Biochemist: The target is an acyl carrier protein from Bacillota: MEIKEKIREILVNTIEGLKGKNLKYDEQLITTGYIDSYEIIQLMEVFENEFFVKIDIEKISLSNFETIDAMSTLILEMKGESHE

The starting design is a 94-residue minibinder: MSKSKLKRQFKLLVNILAESDDEEIQKLLKQLIESFKKKDKDGVIEVLEKLVEAYREKGEDPVANFLRDFLERLTDKEDYKEIIAVLHEEDFEQ

In silico complex, binder last:
Amino acid sequence: MEIKEKIREILVNTIEGLKGKNLKYDEQLITTGYIDSYEIIQLMEVFENEFFVKIDIEKISLSNFETIDAMSTLILEMKGESHE
Amino acid sequence: MSKSKLKRQFKLLVNILAESDDEEIQKLLKQLIESFKKKDKDGVIEVLEKLVEAYREKGEDPVANFLRDFLERLTDKEDYKEIIAVLHEEDFEQ
């Protein structure tokens, strides 16, 4: 399963307010209020478990969770750090 | 909320505030940390309310909402106890 499709599936299954939505990869999720700060922290844990990465909190900003595109970039960066 | 998640939420909040070039926000961040060290709940709440207003004036609503979410957790007595315990634990290790 492609990383962005897996992220979308996680979002709609984890975030109650997103259940049943057909999210575009560039749809803004934080600016719209679709996800809140508590849900961002929850998503970090889910992403760590699902993608086998460790998310470095020192490198995180709100923009990392604004869109599926941004989340995909974050996960790939965390994977790249693990491979090096 | 677990202690691990509360630590992450607090650290994310500090990271966001520390990145600001705004002198008012840097002053409020110092006051926030000092109020936590003194275990001054009313001081923490007051500073967080000022931070929410400052970010809303700047038009940075997502940051203001993040701060308000944390503020709401502090007004819950059980969540406040967990936050203070987490911060107290780190103070002893530093």
């Amino acid at each position: 399963m492609e990383i962005k499709e897996k992220i979308r599936e996680i979002l709609v299954n984890t975030i109650e307010g997103l259940k049943g939505k057909n999210l575009k990869y560039d749809e803004q999720l934080i600016t719209t209020g679709y996800i809140d700060s508590y849900e961002i922290i929850q998503l970090m844990e889910v992403f760590e478990n699902e993608f086998f990465v460790k998310i470095d909190i020192e490198k995180i900003s709100l923009s990392n969770f604004e869109t599926i595109d941004a989340m995909s970039t974050l996960i790939l960066e965390m994977k790249g750090e693990s491979h090096e | 909320m677990s202690k691990s998640k509360l630590k992450r939420q607090f650290k994310l909040l500090v990271n966001i505030l520390a990145e600001s070039d705004d002198e008012e926000i840097q002053k409020l961040l110092k006051q926030l940390i000092e109020s936590f060290k003194k275990k001054d709940k009313d001081g923490v709440i007051e500073v967080l309310e000022k931070l929410v207003e400052a970010y809303r004036e700047k038009g940075e609503d997502p940051v203001a909402n993040f701060l308000r979410d944390f503020l709401e957790r502090l007004t819950d007595k059980e969540d406040y106890k967990e936050i203070i315990a987490v911060l107290h634990e780190e103070d002893f290790e530093q």

Where do they meet?

Structural biologist: The target offers a hydrophobic patch, including Y38, I41, I57, I60 and L62, bordered by acidic D36, E45 and E48. The binder covers it with helices 1 and 4. All structures and binding changes here are computed predictions, not observations. Each mutant is compared with the template, the best design so far.

Biochemist: What do M1I and P62V do?

Structural biologist: The pair is predicted to be harmless. In helix 4, valine keeps proline's contact with target I30 and adds T31, while the N-terminal isoleucine only grazes target Y38. The template stays.

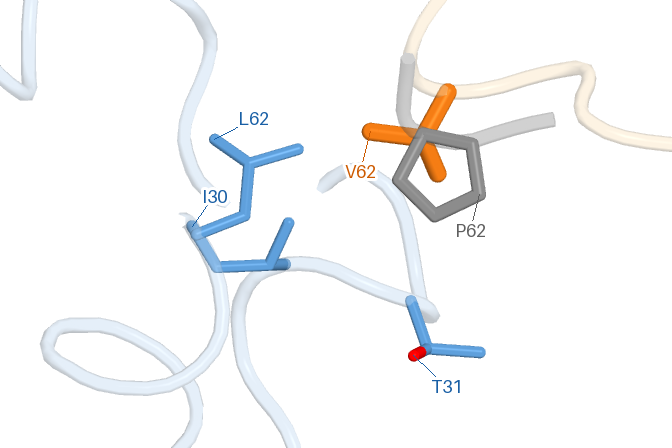
P62V near target I30, T31 and L62, with the old side chain gray, the new one orange and target residues blue. Each close-up shows one of several predicted models, with close polar atoms joined by dashes; the text follows the consensus of the predictions, so the two can differ.

Biochemist: And D69G with R73Q, in helix 4?

Structural biologist: Predicted binding is about unchanged. Glycine removes a negative charge near target D36 but loses a hydrogen bond to the target S37 backbone. Glutamine leaves target Y38 and bonds to S37. These effects may cancel, and neither swap is kept.

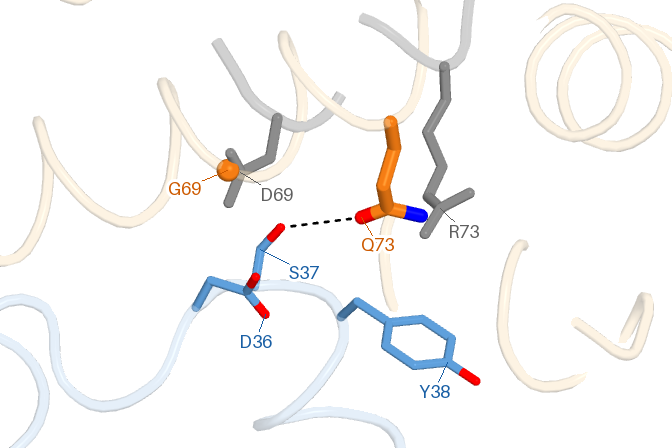
D69G and R73Q with target D36, S37 and Y38.

Biochemist: What about K5R and Q9L, in helix 1?

Structural biologist: The modelled interaction gets stronger, and both enter the template. Arginine retains lysine's contact with target I41 and salt bridge to E45, adding a hydrogen bond to Y38. Leucine touches target S37 as well as I41, and plausibly suits that greasy surface better than glutamine. Their contributions can't be separated.

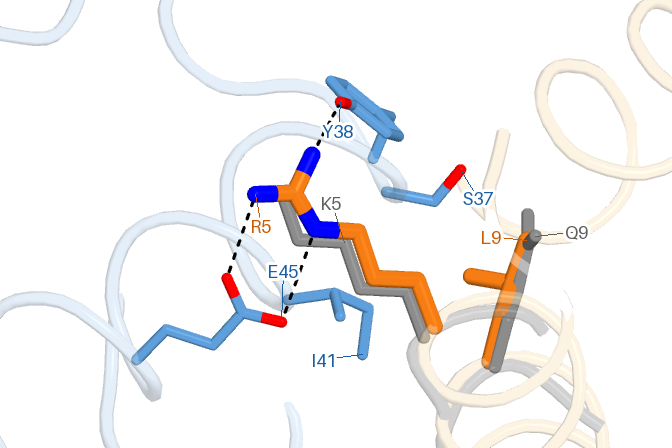
K5R and Q9L with target S37, Y38, I41 and E45.

Biochemist: Does E82R change anything?

Structural biologist: It is predicted to be harmless, and isn't kept. Neither side chain at this helix 5 position makes steady contact with the target.

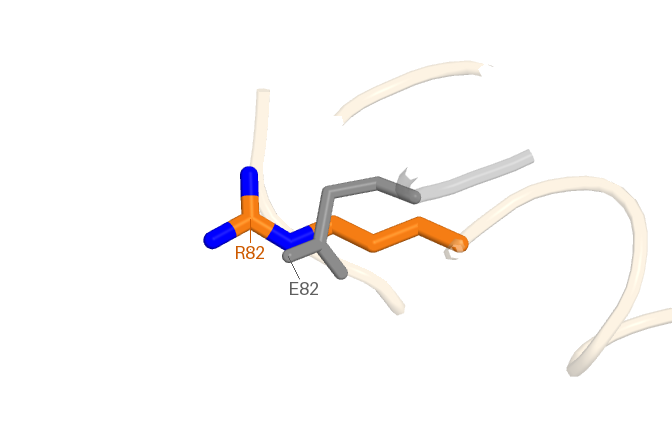
E82R, with no target residue close enough to draw.

Biochemist: How does L12I fare?

Structural biologist: It is a poorer predicted binder, so leucine stays. Isoleucine adds target I57 to the I60 contact, but binder R8 loses its hydrogen bond to the target I55 backbone. Its shape may nudge helix 1 out of place.

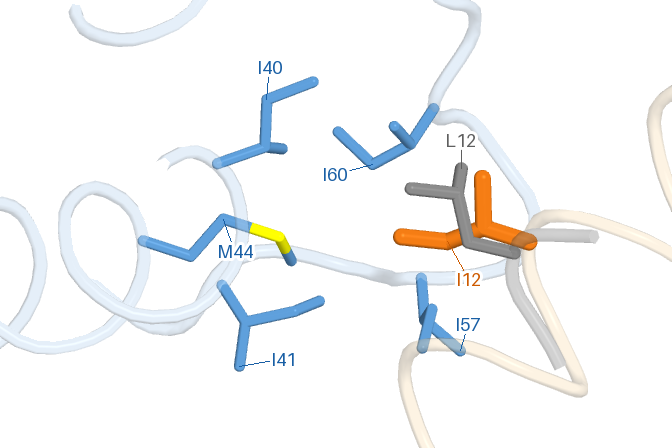
L12I with target I40, I41, M44, I57 and I60.

Biochemist: And D69S?

Structural biologist: The modelled interaction holds level. Serine removes the like charge beside target D36, keeps the bond to the S37 backbone and adds one to its side chain. That looks favorable, yet the template stays.

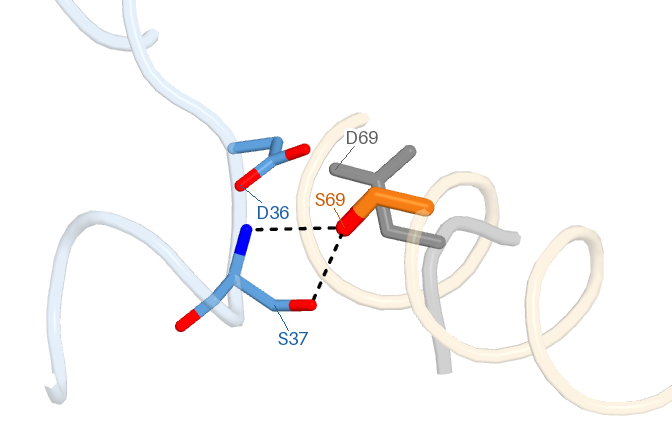
D69S with target D36 and S37.

Biochemist: Suppose Y55F, N65A, D69S and E72N come together?

Structural biologist: That is predicted to strengthen binding, and all four are carried forward. Alanine 65 nestles against target I30 and T31, where asparagine had no steady contact, and serine again bonds to target S37. Binder positions 55 and 72 stay off the interface. Since D69S alone was neutral, the gain seems to need another swap, perhaps N65A.

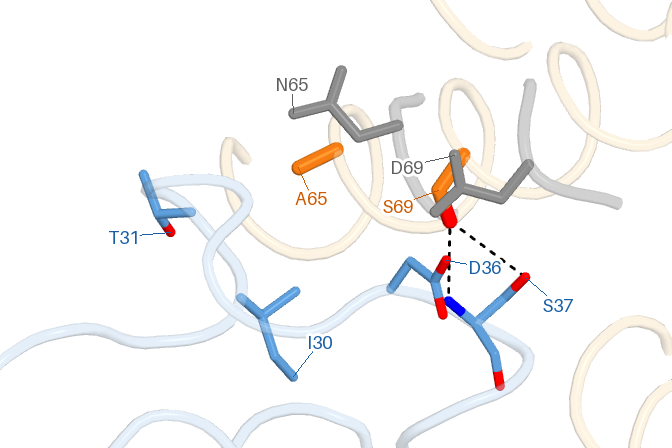
D69S and N65A with target I30, T31, D36 and S37.

Biochemist: What happens with R8A and V63M?

Structural biologist: The modelled interaction gets much weaker, and both are dropped. Alanine still touches target I41 but loses arginine's salt bridge to E48 and hydrogen bond to the I55 backbone. Methionine 63 meets target L62 as valine did, so the lost arginine is the likelier cause.

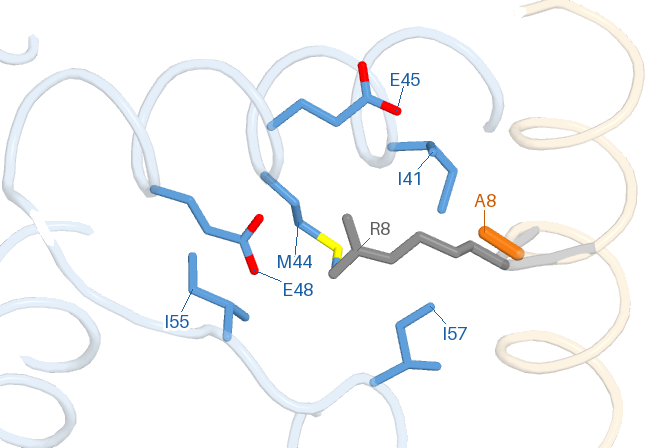
R8A with target I41, M44, E45, E48, I55 and I57.

Biochemist: And F66L with D79L?

Structural biologist: They are predicted to be very harmful, so the template stands. Leucine 66 keeps target S37 and L62 and gains D36, but misses I40, which phenylalanine reached. Binder L12, A65 and S69 also lose contacts. Position 79 touches target Y38 either way, so I suspect the missing ring.

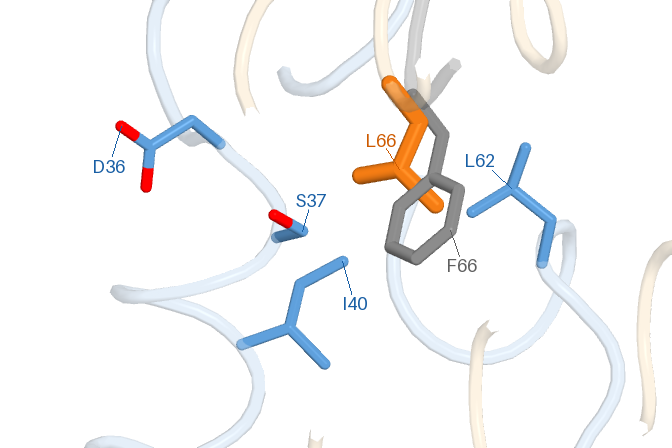
F66L with target D36, S37, I40 and L62.

Biochemist: How about L9I and I16V?

Structural biologist: This mutant is a far poorer predicted binder and is set aside. Isoleucine 9 keeps target Y38 and I41 but loses S37, while the shorter valine 16 still meets target L62. Fit may be exacting here, though such modest contact changes hardly explain the drop.

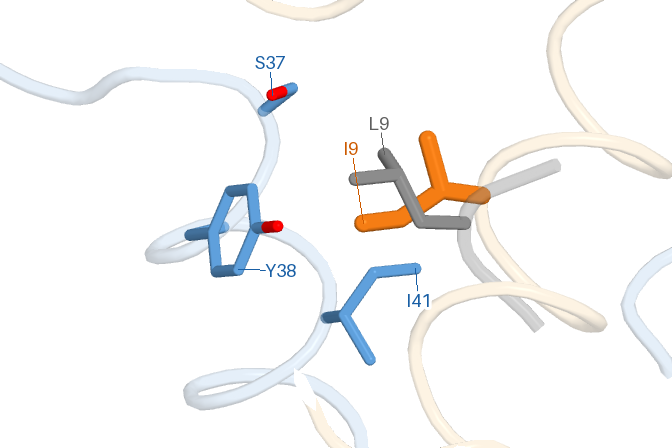
L9I with target S37, Y38 and I41.

Biochemist: What do M1Y and R73I give?

Structural biologist: They are predicted to be harmless, and neither is kept. Both positions still lie against target Y38. The salt bridge that R73 makes to target D36 in this template disappears, but new contacts from binder S2 and R5 to Y38 may compensate.

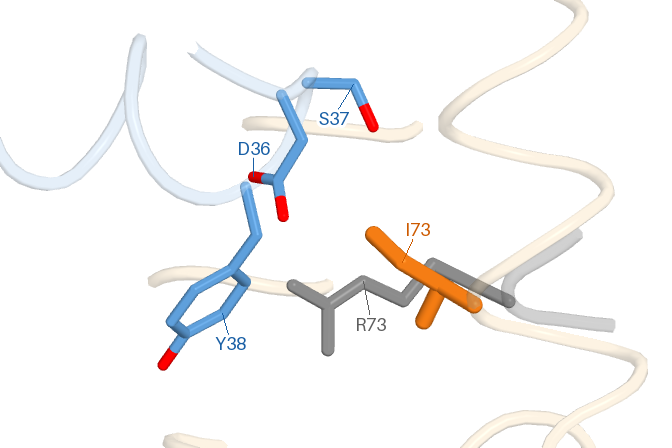
R73I with target D36, S37 and Y38.

Biochemist: And A65Q with R73V?

Structural biologist: That pair is predicted to weaken binding and is dropped. Glutamine only brushes target I30, T31 and G33, where alanine sat snugly, and valine loses both target D36 and Y38. Either could be responsible.

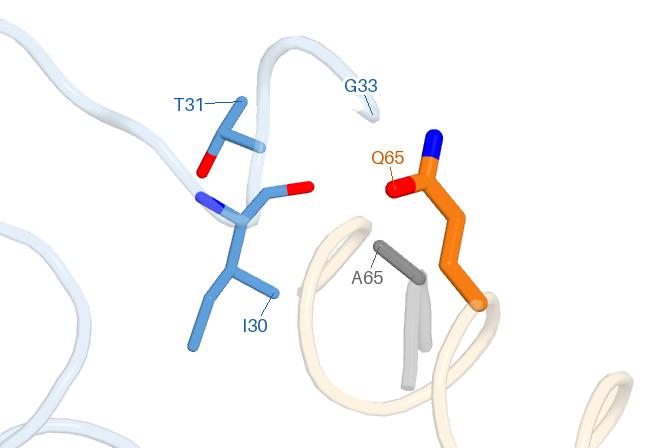
A65Q with target I30, T31 and G33.

Biochemist: What about I83F, in helix 5?

Structural biologist: It is predicted to be helpful and joins the template. The contacts don't explain why: isoleucine only skims target Y38, and phenylalanine has no steady target contact.

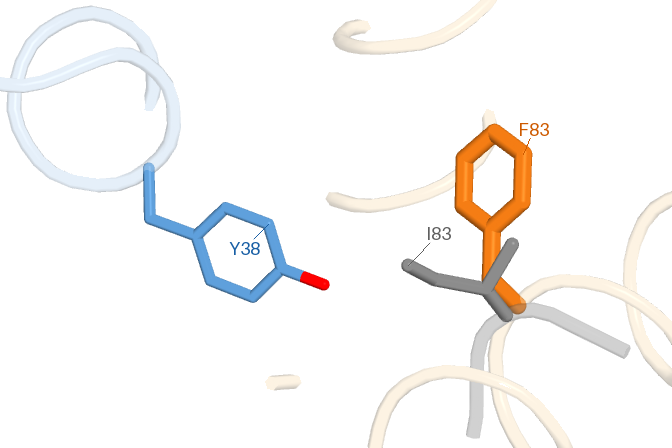
I83F with target Y38.

Biochemist: And R73A?

Structural biologist: The modelled interaction gets weaker, so arginine stays. Alanine still touches target Y38, but the D36 salt bridge goes, as does binder L6's contact with Y38. Mutants with glutamine or isoleucine here held level, albeit alongside other swaps, so size may matter as well as charge.

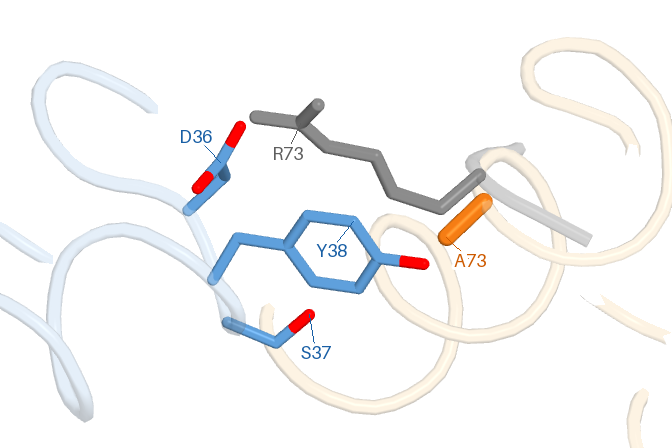
R73A with target D36, S37 and Y38.

Biochemist: What comes of L6A and L12M?

Structural biologist: They are predicted to be harmful and aren't kept. Methionine reaches beyond target I57 to I40, M44 and L62, but binder positions 6 and 9 both lose target Y38. Uncovering that ring may outweigh the wider reach, or methionine may simply fit badly.

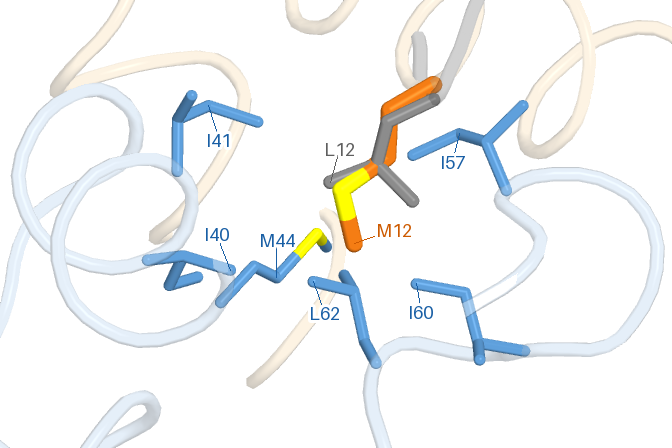
L12M with target I40, I41, M44, I57, I60 and L62.

Biochemist: And L9F with F70A?

Structural biologist: Predicted binding weakens sharply, and both are discarded. Phenylalanine 9 meets target S37, Y38 and I41 just as leucine did, and alanine 70 gives up only a glancing touch on Y38. But binder L6, L12 and A65 all lose contacts, suggesting that added bulk or a new cavity shifts the helices.

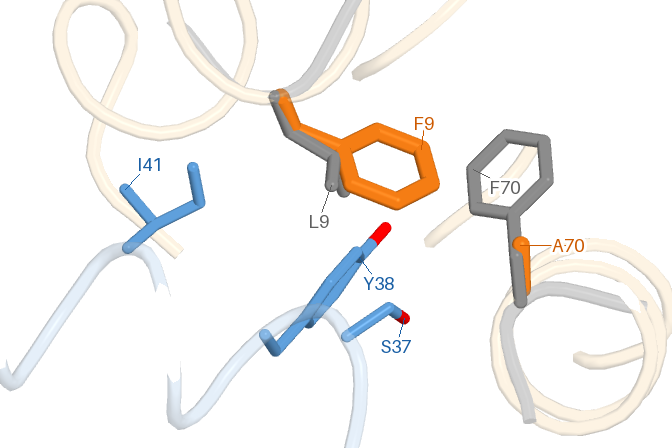
L9F and F70A with target S37, Y38 and I41.

Biochemist: How does L12V do?

Structural biologist: It is predicted to be harmless, and the template stays. Valine keeps target I57 and adds I41. It branches like isoleucine, so branching alone can't explain the earlier L12I result.

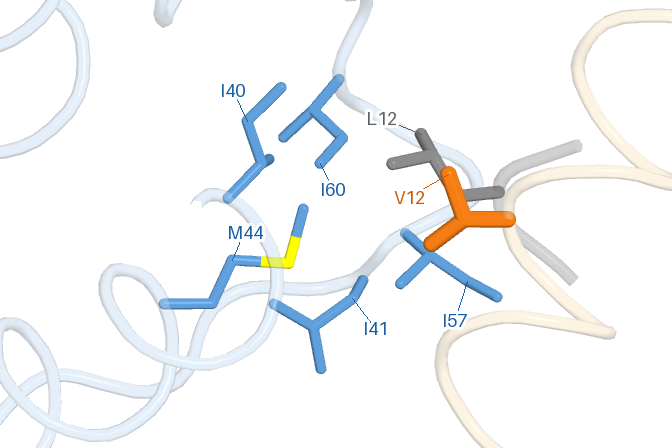
L12V with target I40, I41, M44, I57 and I60.

Biochemist: And R5K with N15H?

Structural biologist: This is a better predicted binder, and both are kept. Lysine holds target I41 and E45 as arginine did. Where asparagine only grazed target I57 and E58, histidine rests against both and hydrogen-bonds to the backbone of I57 and I60. That makes it the likelier contributor, though it isn't tested alone.

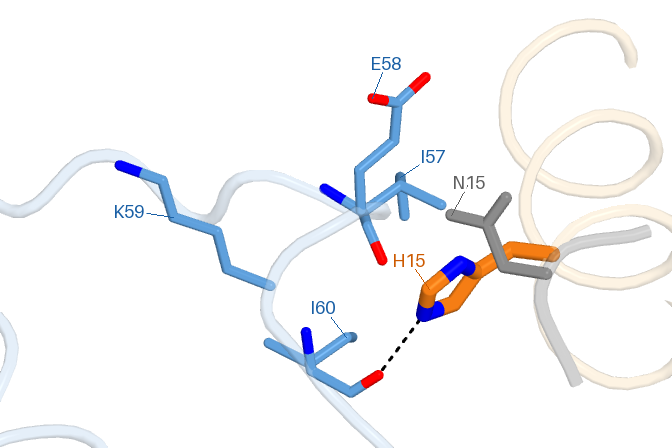
N15H with target I57, E58, K59 and I60.

Biochemist: Which design is best overall?

Structural biologist: That last mutant, a far better predicted binder than the start, with a confidently modelled interface. It carries Q9L, N15H, Y55F, N65A, D69S, E72N and I83F: MSKSKLKRLFKLLVHILAESDDEEIQKLLKQLIESFKKKDKDGVIEVLEKLVEAFREKGEDPVAAFLRSFLNRLTDKEDYKEFIAVLHEEDFEQ

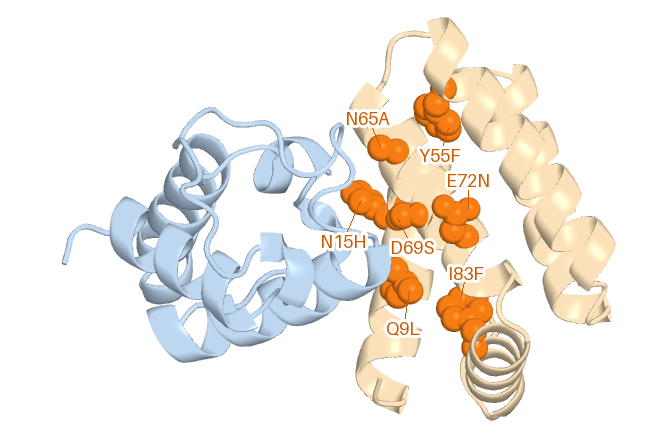
The final complex, with the target pale blue, the binder pale orange and side chains that differ from the start as orange spheres.

Biochemist: So what does this target want from a binder?

Structural biologist: The predictions favor a closely fitted hydrophobic center: binder L6 and L9 around target Y38, leucine or valine at 12 against target I41 and I57, I16 on target L62, and F66 reaching target I40. Around it they favor positive side chains at binder 5, 8 and 73, facing target E45, E48 and D36. Binder H15 and S69 supply hydrogen bonds to the target backbone, and small A65 fits against target I30 and T31. Phenylalanine at 83 is favored for unclear reasons.

They disfavor isoleucine at binder 12 and alanine at 73. The largest predicted losses come with shrinking binder R8 or F66, or reshaping L9, although each of those mutants carries a second swap.